# Designing an antibody Fv against CyaY

The target is CyaY, an iron-sulfur cluster assembly protein from Azotobacter vinelandii. The site considered here lies mostly on beta strands, with a few residues from neighbouring loops.

Target sequence: MSLTEARFHELIDDLQQNVEDVFEDSDLDVDLENSAGVLSVRFENGSQLILSRQEPLRQLWLAARSGGFHFDYDEAGGRWICDASGDSLGELLARVTLEQIGEELEFPEL

Starting Fv: VH: QVTLVESGGGVVQPGRSLRLSCAFSGFSLSTSGMGVGWIRQAPGKGLEWVAHIYWEDDKYYNPALKSRFTISRDNSKNTLYLQMNSLRAEDTAVYFCARIYYGSDFLFDYWGQGTTVTVSS VL: DIQMTQSPSFLSASVGDRVSITCKASQDIKRYVAWYQQKPGKAPKLLIYYASYLQSGVPDRFSGSGSGTDFTLTISSLQPEDFATYYCQQYYSWPYTFGQGTKLEIK

The predicted pose of the binder on its target:
Amino acid sequence: MSLTEARFHELIDDLQQNVEDVFEDSDLDVDLENSAGVLSVRFENGSQLILSRQEPLRQLWLAARSGGFHFDYDEAGGRWICDASGDSLGELLARVTLEQIGEELEFPEL
Amino acid sequence: QVTLVESGGGVVQPGRSLRLSCAFSGFSLSTSGMGVGWIRQAPGKGLEWVAHIYWEDDKYYNPALKSRFTISRDNSKNTLYLQMNSLRAEDTAVYFCARIYYGSDFLFDYWGQGTTVTVSS
Amino acid sequence: DIQMTQSPSFLSASVGDRVSITCKASQDIKRYVAWYQQKPGKAPKLLIYYASYLQSGVPDRFSGSGSGTDFTLTISSLQPEDFATYYCQQYYSWPYTFGQGTKLEIK
């Protein structure tokens, strides 16, 4: 069952706030910017994570050092799932953060 | 304005080495979501992805070429390199340098005009 | 490696025509297909990514469709500047590979 437009934006807003909260609660010196529905996380070493929404497909897109990842929302599991690998957004964010800055962070079910 | 300019092509004998350079401007490879890479096109043939490097110096190679080709960069000069060793006739191609950009789903959005490598005995 | 097979290899058409070029992947690649345009003596230009998204600055007469193994590039009304060679490319699994190309010529 496809998401309504309103539901999709609500879910993206929520996940972006959760991601911001994880970084805000950390000891890390990061620059967070949310503009036009795109969340950018810039680390002290100059690397970034970029979370954007693709409304026509009802997808979240994550740009990380290792590449671009595209997520569909799994209503049954309440999580965003990568269409290529089957990883959850939370698992991928933890992995790419570790790869990019060497820090182990925990993300909620996303 | 993004530009990429390749150089270092030429005619070489099989078994020799050649180093290609790509000078780029209008972006920084230190910016997250950026990369640069090499794509080649043999005469009258299609395109082949050779290698690329991301802003964190992560490198990816076409497995068929990995043993002979090395990608590297010099950020102080905004320059990308391709070291090609043990060259073979099938390496004859135009070699393009191109930018990888997250906003184009990590695909090549800007290309140089290419430099020609000819390997002939 | 994933093979990409384009059809046709050669296409002759007139200005104003609607044309379609197809690309078949040797395995399921989801939507991880890009399309490039290349004019003689020039570098390729990215047209479409993720099967159907238009790159910035690309006219909306270009469209892409498909998922899984079968993909199509469509030009709804050919313009003189559209006569070129077109390549599909998969980026589902490394190494990324291109189709052999489709040359679109004026009739």
């Amino acid at each position: 069952m496809s998401l309504t437009e309103a539901r999709f934006h609500e879910l993206i807003d929520d996940l972006q706030q959760n991601v911001e909260d994880v970084f805000e609660d950390s000891d890390l010196d990061v620059d967070l910017e949310n503009s036009a529905g795109v969340l950018s996380v810039r680390f002290e070493n100059g690397s970034q994570l970029i979370l954007s929404r693709q409304e026509p497909l009802r997808q979240l897109w994550l740009a990380a050092r290792s590449g671009g990842f595209h997520f569909d929302y799994d209503e049954a599991g309440g999580r965003w799932i990568c269409d290529a690998s089957g990883d959850s957004l939370g698992e991928l964010l933890a992995r790419v953060t570790l790869e990019q800055i060497g820090e182990e962070l925990e993300f909620p079910e996303l | 304005q993004v530009t990429l300019v390749e150089s270092g092509g030429g005619v070489v004998q099989p078994g020799r080495s050649l180093r290609l350079s790509c000078a780029f401007s209008g972006f920084s490879l230190s910016t997250s979501g950026m990369g640069v890479g090499w794509i080649r096109q043999a005469p009258g043939k299609g395109l082949e992805w050779v290698a690329h490097i991301y802003w964190e110096d992560d490198k990816y190679y076409n497995p068929a070429l990995k043993s002979r080709f090395t990608i590297s960069r010099d950020n102080s000069k905004n320059t990308l390199y391709l070291q090609m060793n043990s060259l073979r006739a099938e390496d004859t191609a135009v070699y393009f340098c191109a930018r990888i950009y997250y906003g184009s789903d990590f695909l090549f959005d800007y290309w140089g005009q290419g430099t020609t490598v000819t390997v002939s005995s | 490696d994933i093979q990409m097979t384009q059809s046709p290899s050669f296409l002759s058409a007139s200005v104003g025509d609607r044309v379609s070029i197809t690309c078949k992947a040797s395995q399921d690649i989801k939507r991880y297909v890009a399309w490039y345009q290349q004019k003689p003596g020039k570098a390729p230009k990215l047209l479409i990514y993720y099967a159907s998204y238009l790159q910035s600055g690309v006219p909306d007469r270009f469209s892409g469709s498909g998922s899984g193994t079968d993909f199509t590039l469509t030009i709804s009304s050919l313009q003189p500047e559209d006569f070129a060679t077109y390549y599909c490319q998969q980026y589902y699994s490394w190494p990324y590979t291109f189709g052999q190309g489709t040359k679109l010529e004026i009739k």

All structures and binding effects here are computed, so they are plausible estimates rather than measurements. The prefixes H: and L: mark the binder's heavy and light chains, and unprefixed residues belong to CyaY. Numbering runs sequentially along each chain. The starting Fv, which cannot be placed reliably on CyaY, is the first running best.

## 1. H:S32L and L:Y50T

This variant puts leucine in CDR-H1 and trades a CDR-L2 aromatic ring for threonine. Neither original residue has assignable contacts. It scores as poorly as the start and is set aside, with its placement still uncertain.

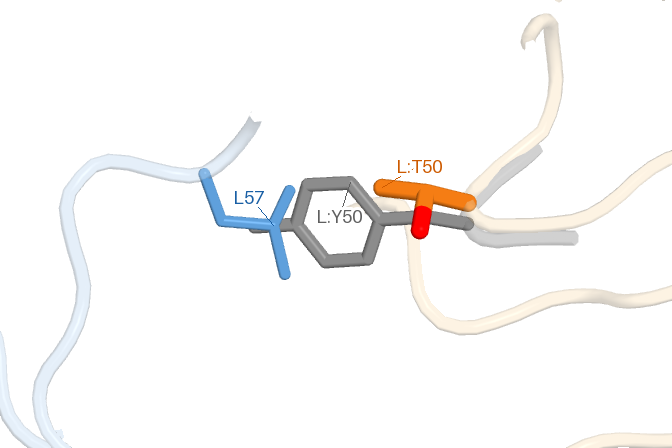
L:Y50T near L57, with the old binder laid onto the new pose, the old side chain in gray, the new one in orange and the target in blue. Each close-up shows one of several predicted models, with close polar atoms joined by dashes; the description keeps to bonds found in a majority of the models.

## 2. H:D58E and L:K30R

Both mutations preserve charge, in CDR-H2 and CDR-L1 respectively, at positions whose partners are unknown. The variant scores level with the start, which remains the running best. No dependable binding geometry emerges.

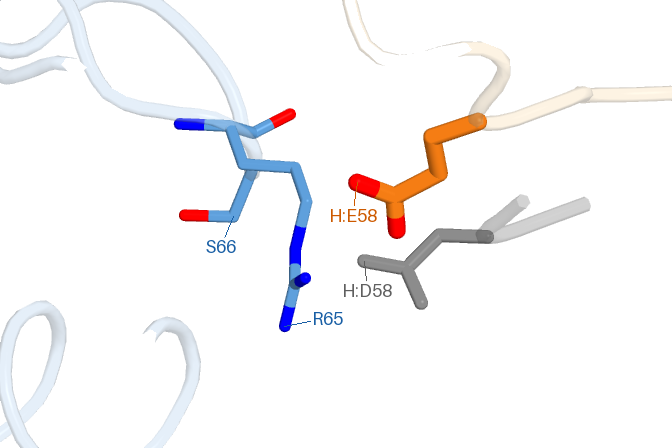
H:D58E beside target residues R65 and S66.

## 3. L:W94Y and L:Y96W

Tryptophan and tyrosine, neither with known contacts, exchange places in CDR-L3. The variant scores above the start and becomes the running best. Its position on CyaY is still unresolved, so contacts cannot explain the gain.

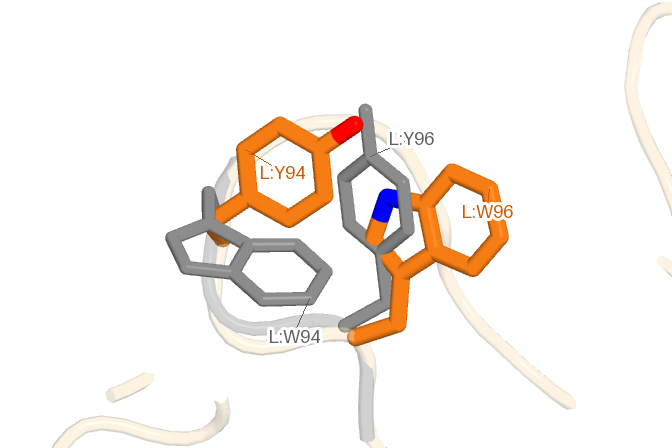
L:W94Y and L:Y96W, with no target residue near enough to draw.

## 4. H:D58E and H:F106D

The CDR-H2 acid lengthens again, while a CDR-H3 phenylalanine becomes aspartate. The old contacts are undefined. The pair is expected to reduce affinity and is dropped. Since H:D58E was part of a neutral pair earlier, suspicion falls on replacing a hydrophobic ring with a charge, though no trustworthy structure confirms this.

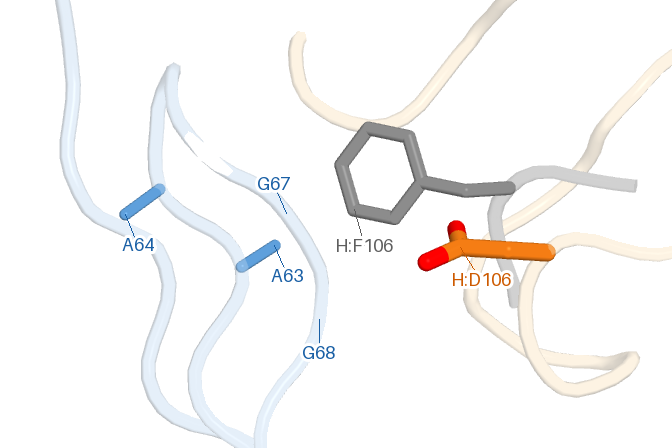
H:F106D with A63, A64, G67 and G68.

## 5. L:Y32H

A CDR-L1 tyrosine, its partners not yet established, becomes histidine. This single mutation scores below the running best, so tyrosine stays. The complex remains ill-defined, but the position may need tyrosine's larger ring or the reach of its hydroxyl.

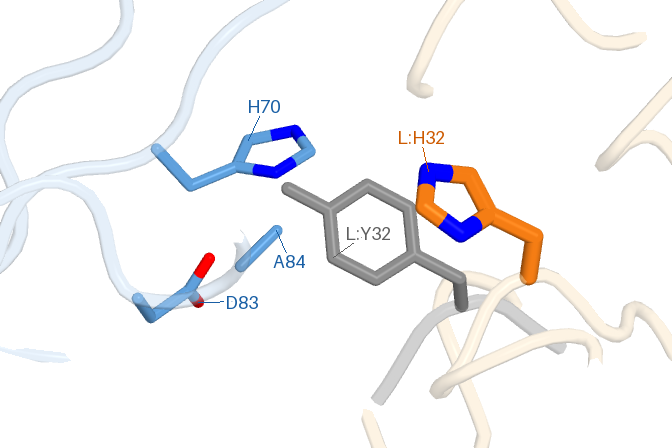
L:Y32H with H70, D83 and A84.

## 6. H:Y102W and H:S104N

Two CDR-H3 residues without assignable contacts grow larger. The variant scores far above the running best, and both mutations are carried forward.

The Fv now has a credible placement. H:W102 rests against V38, I50 and A63, while H:N104 makes no consistent contact. The broad indole probably suits this hydrophobic patch on the strands, although neither mutation is tested alone.

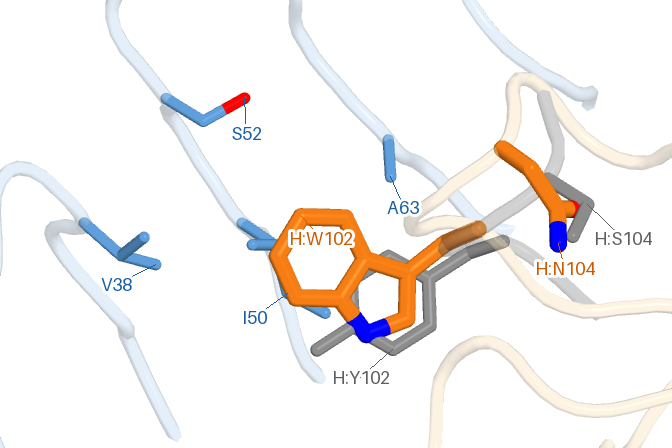
H:Y102W and H:S104N with V38, I50, S52 and A63.

## 7. H:W55V, H:E56V, H:W102V, L:Y32K and L:Y53L

In the running best, H:W55 lies against A64 and R65, H:E56 hydrogen-bonds to S47 and forms a salt bridge with R65, and H:W102 covers the hydrophobic patch. L:Y32 hydrogen-bonds to H70 and D83 and touches A84, while L:Y53 meets Q54, P56, L57 and W61.

Replacing them all is expected to reduce affinity sharply, and the variant is discarded. The Fv loses its defined placement. Removing broad aromatic surfaces along with polar bonds is the likely cause, but the blame cannot be divided among the mutations.

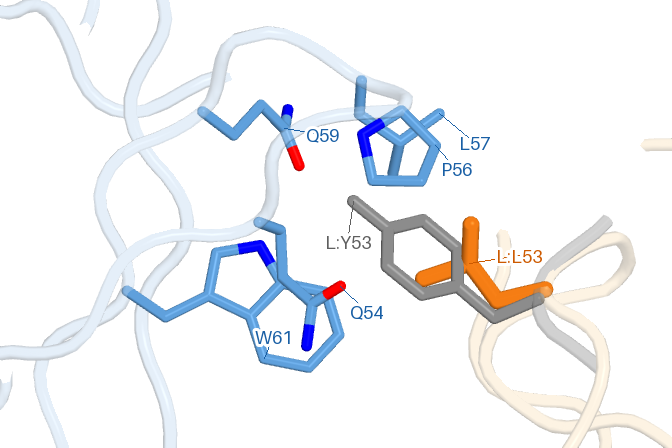
L:Y53L with Q54, P56, L57, Q59 and W61.

## 8. H:G33A, H:M34V and L:Y94T

None of these CDR-H1 and CDR-L3 residues touches CyaY consistently. The variant scores about the same as the running best and is not kept.

H:A33 now meets Q48, H:S32 shifts from Q48 to S47 and R65, and H:W55 exchanges A64 for N45. H:E56 loses its hydrogen bond to S47. These gains and losses may simply cancel.

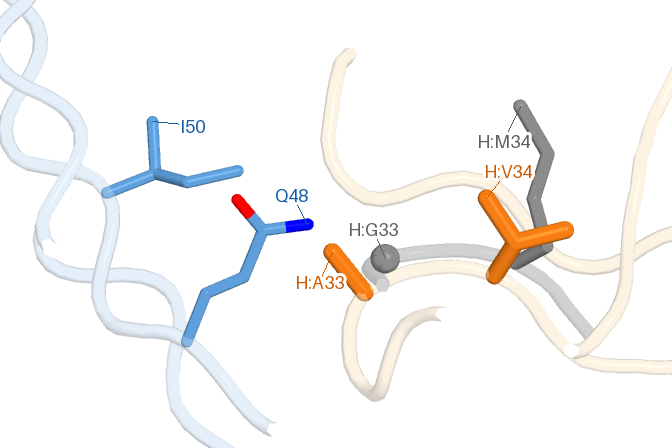
H:G33A and H:M34V with Q48 and I50.

## 9. H:T31D, H:G33A, H:M34V, H:A64S and H:G103S

Three CDR-H1 mutations accompany one in the framework and one in CDR-H3, all at residues lacking stable target contacts. Together they are expected to enhance affinity, and the variant becomes the running best.

H:D31 hydrogen-bonds to Q48, whose amide is a natural donor for a carboxylate. H:A33 grazes Q48 and I50, and the other new residues make no lasting contact. H:S32 again moves toward S47, while H:W55 loses A64 and H:E56 its bond to S47. The new hydrogen bond may help, as may stiffer loops after the loss of two glycines, but neither effect is isolated.

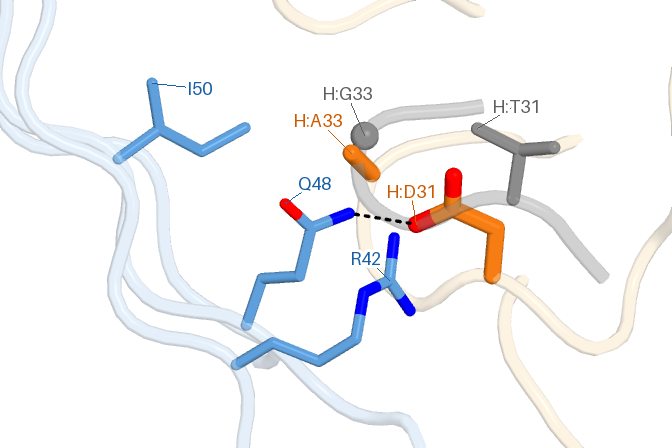
H:T31D and H:G33A with R42, Q48 and I50.

## 10. H:D31T, H:S64A and H:Y101E

Two reversions join a new acid in CDR-H3. Of the old residues, only H:D31 engages the target, through Q48. Predicted affinity is essentially unchanged, and the running best stands.

H:T31 only brushes R42 and Q48, and H:E101 finds no regular partner. Either the aspartate's hydrogen bond is dispensable or the other changes offset its loss.

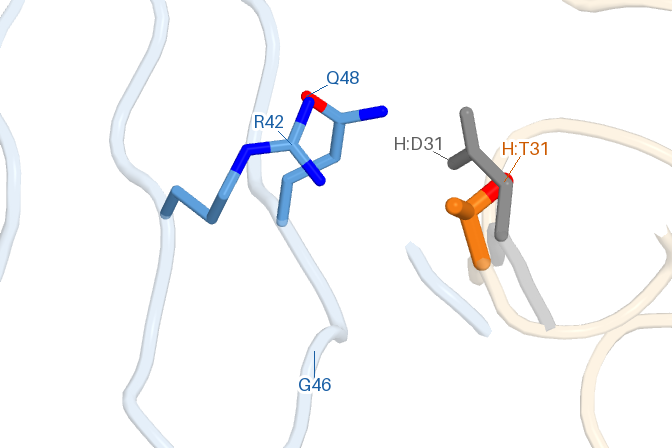
H:D31T with R42, G46 and Q48.

## 11. H:D31T, H:S64A and H:Y101T

The same reversions again remove the aspartate bonded to Q48, but the noncontacting H:Y101 becomes threonine. This variant scores below the running best and is dropped.

H:T31 makes a backbone hydrogen bond to R42 and H:W55 gains Q48 and A64, while H:S32 loses S47 and the Q48 backbone, and L:Y53 loses P56. Only heavy position 101 differs from variant 10, so threonine is less favorable there than glutamate, perhaps through loop shape.

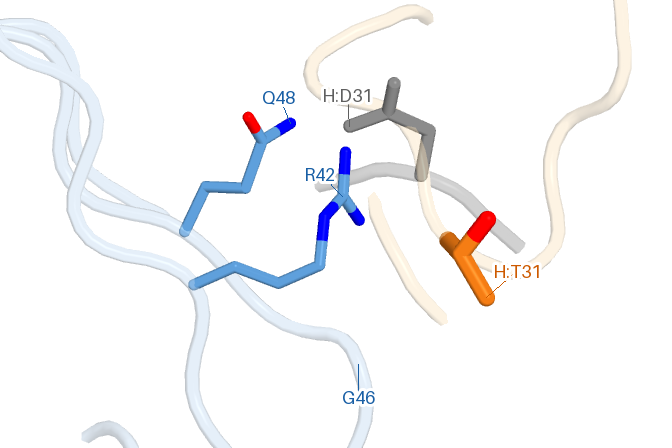
H:D31T alongside R42, G46 and Q48.

## 12. H:E56D, H:I100V and H:Y101T

One CDR-H2 and two CDR-H3 side chains shrink, none of them in steady contact with CyaY in the running best. The result scores far below it and is not retained.

H:D56 gains a salt bridge to R65, and L:K30 and L:Y92 reach A84. However, H:D31 and H:S32 lose their hydrogen bonds to Q48, and H:S32 leaves S47. The added contacts apparently cannot make up for an indirect disturbance of CDR-H1.

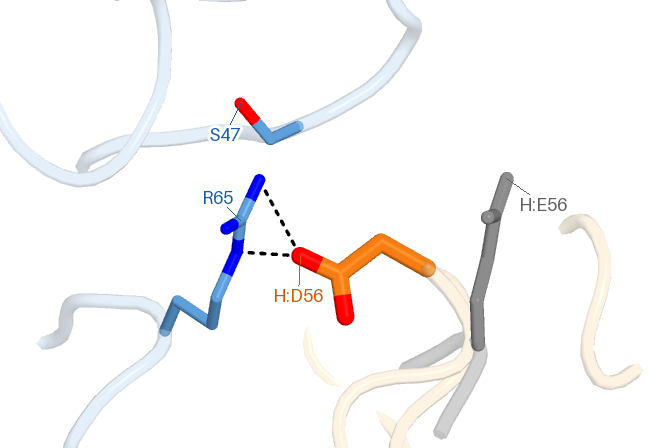
H:E56D with S47 and R65.

## 13. H:Y101T

H:Y101, which has no persistent target partner, now changes alone. The mutation probably scores below the running best, so tyrosine is kept.

Threonine makes no stable contact either. H:D31 releases Q48, H:S32 trades its bond to the Q48 backbone for another to that residue, and the R65 salt bridge passes from H:D58 to H:E56. Since glutamate is tolerated in variant 10, threonine's beta-branching may matter more than the missing ring.

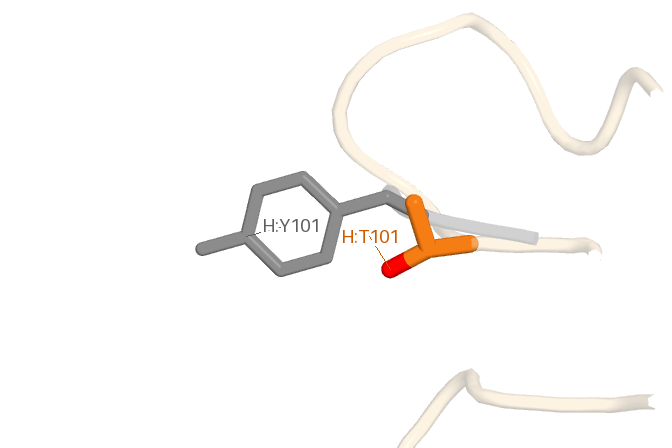
H:Y101T, with no target residue close enough to show.

## 14. H:D31T and H:S32D

Before these mutations, H:D31 hydrogen-bonds to Q48, while H:S32 sits against S47 and R65 and bonds to the Q48 backbone. The changes are expected to reduce affinity and are not adopted.

H:D32 forms a salt bridge with R42, and H:T31 makes backbone hydrogen bonds to R42 and Q48. CDR-H2 gains contacts with G46 and A64, but H:D58 loses its R65 salt bridge, H:W102 loses A63 and L:R31 loses L57. Pairing with R42 may pull the Fv away from a better overall fit.

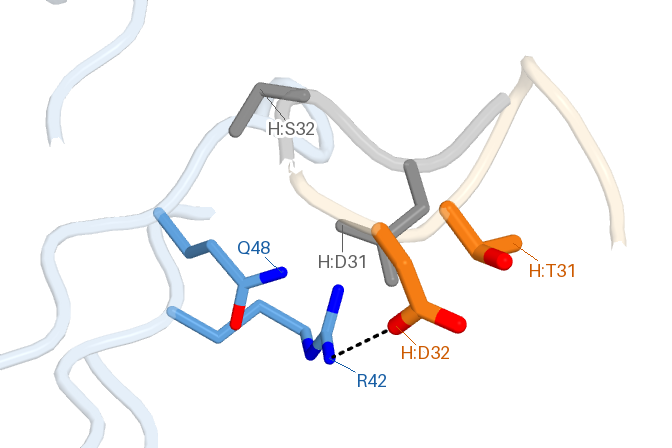
H:S32D and H:D31T with R42 and Q48, the old binder laid onto the new pose.

## Final design and what CyaY favors

Variant 9 is the best overall and scores far above the start, with a moderately confident predicted interface. It carries L:W94Y, L:Y96W, H:Y102W, H:S104N, H:T31D, H:G33A, H:M34V, H:A64S and H:G103S.

Final Fv: VH: QVTLVESGGGVVQPGRSLRLSCAFSGFSLSDSAVGVGWIRQAPGKGLEWVAHIYWEDDKYYNPSLKSRFTISRDNSKNTLYLQMNSLRAEDTAVYFCARIYWSNDFLFDYWGQGTTVTVSS VL: DIQMTQSPSFLSASVGDRVSITCKASQDIKRYVAWYQQKPGKAPKLLIYYASYLQSGVPDRFSGSGSGTDFTLTISSLQPEDFATYYCQQYYSYPWTFGQGTKLEIK

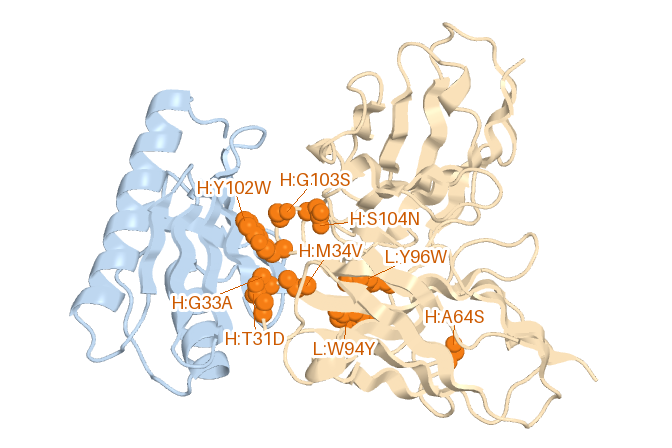
The final complex, with CyaY in pale blue, the Fv in pale orange and side chains that differ from the start as orange spheres.

The predictions favor aromatic coverage of the strands, with H:W102 over I50 and A63, and H:F106 over A63, G67 and G68. They prefer tyrosine at L:Y32, which bonds to H70 and D83. L:Y49, L:Y50 and L:Y53 gather around W61, with L:Y50 also bonding to Q59 and D83, though their separate contributions are untested.

Polar contacts complete the modelled interface: the small H:S32 at the Q48 backbone, H:D105 at H70, and H:D58 paired with R65, which also lies against H:W55. H:D31 bonds to Q48 but appears replaceable in some settings.

The predictions disfavor stripping out the interface aromatics, placing aspartate at heavy position 32 or 106 in the combinations tried, and probably threonine at heavy position 101. They favor preserving the existing contact network over gaining a salt bridge at its expense.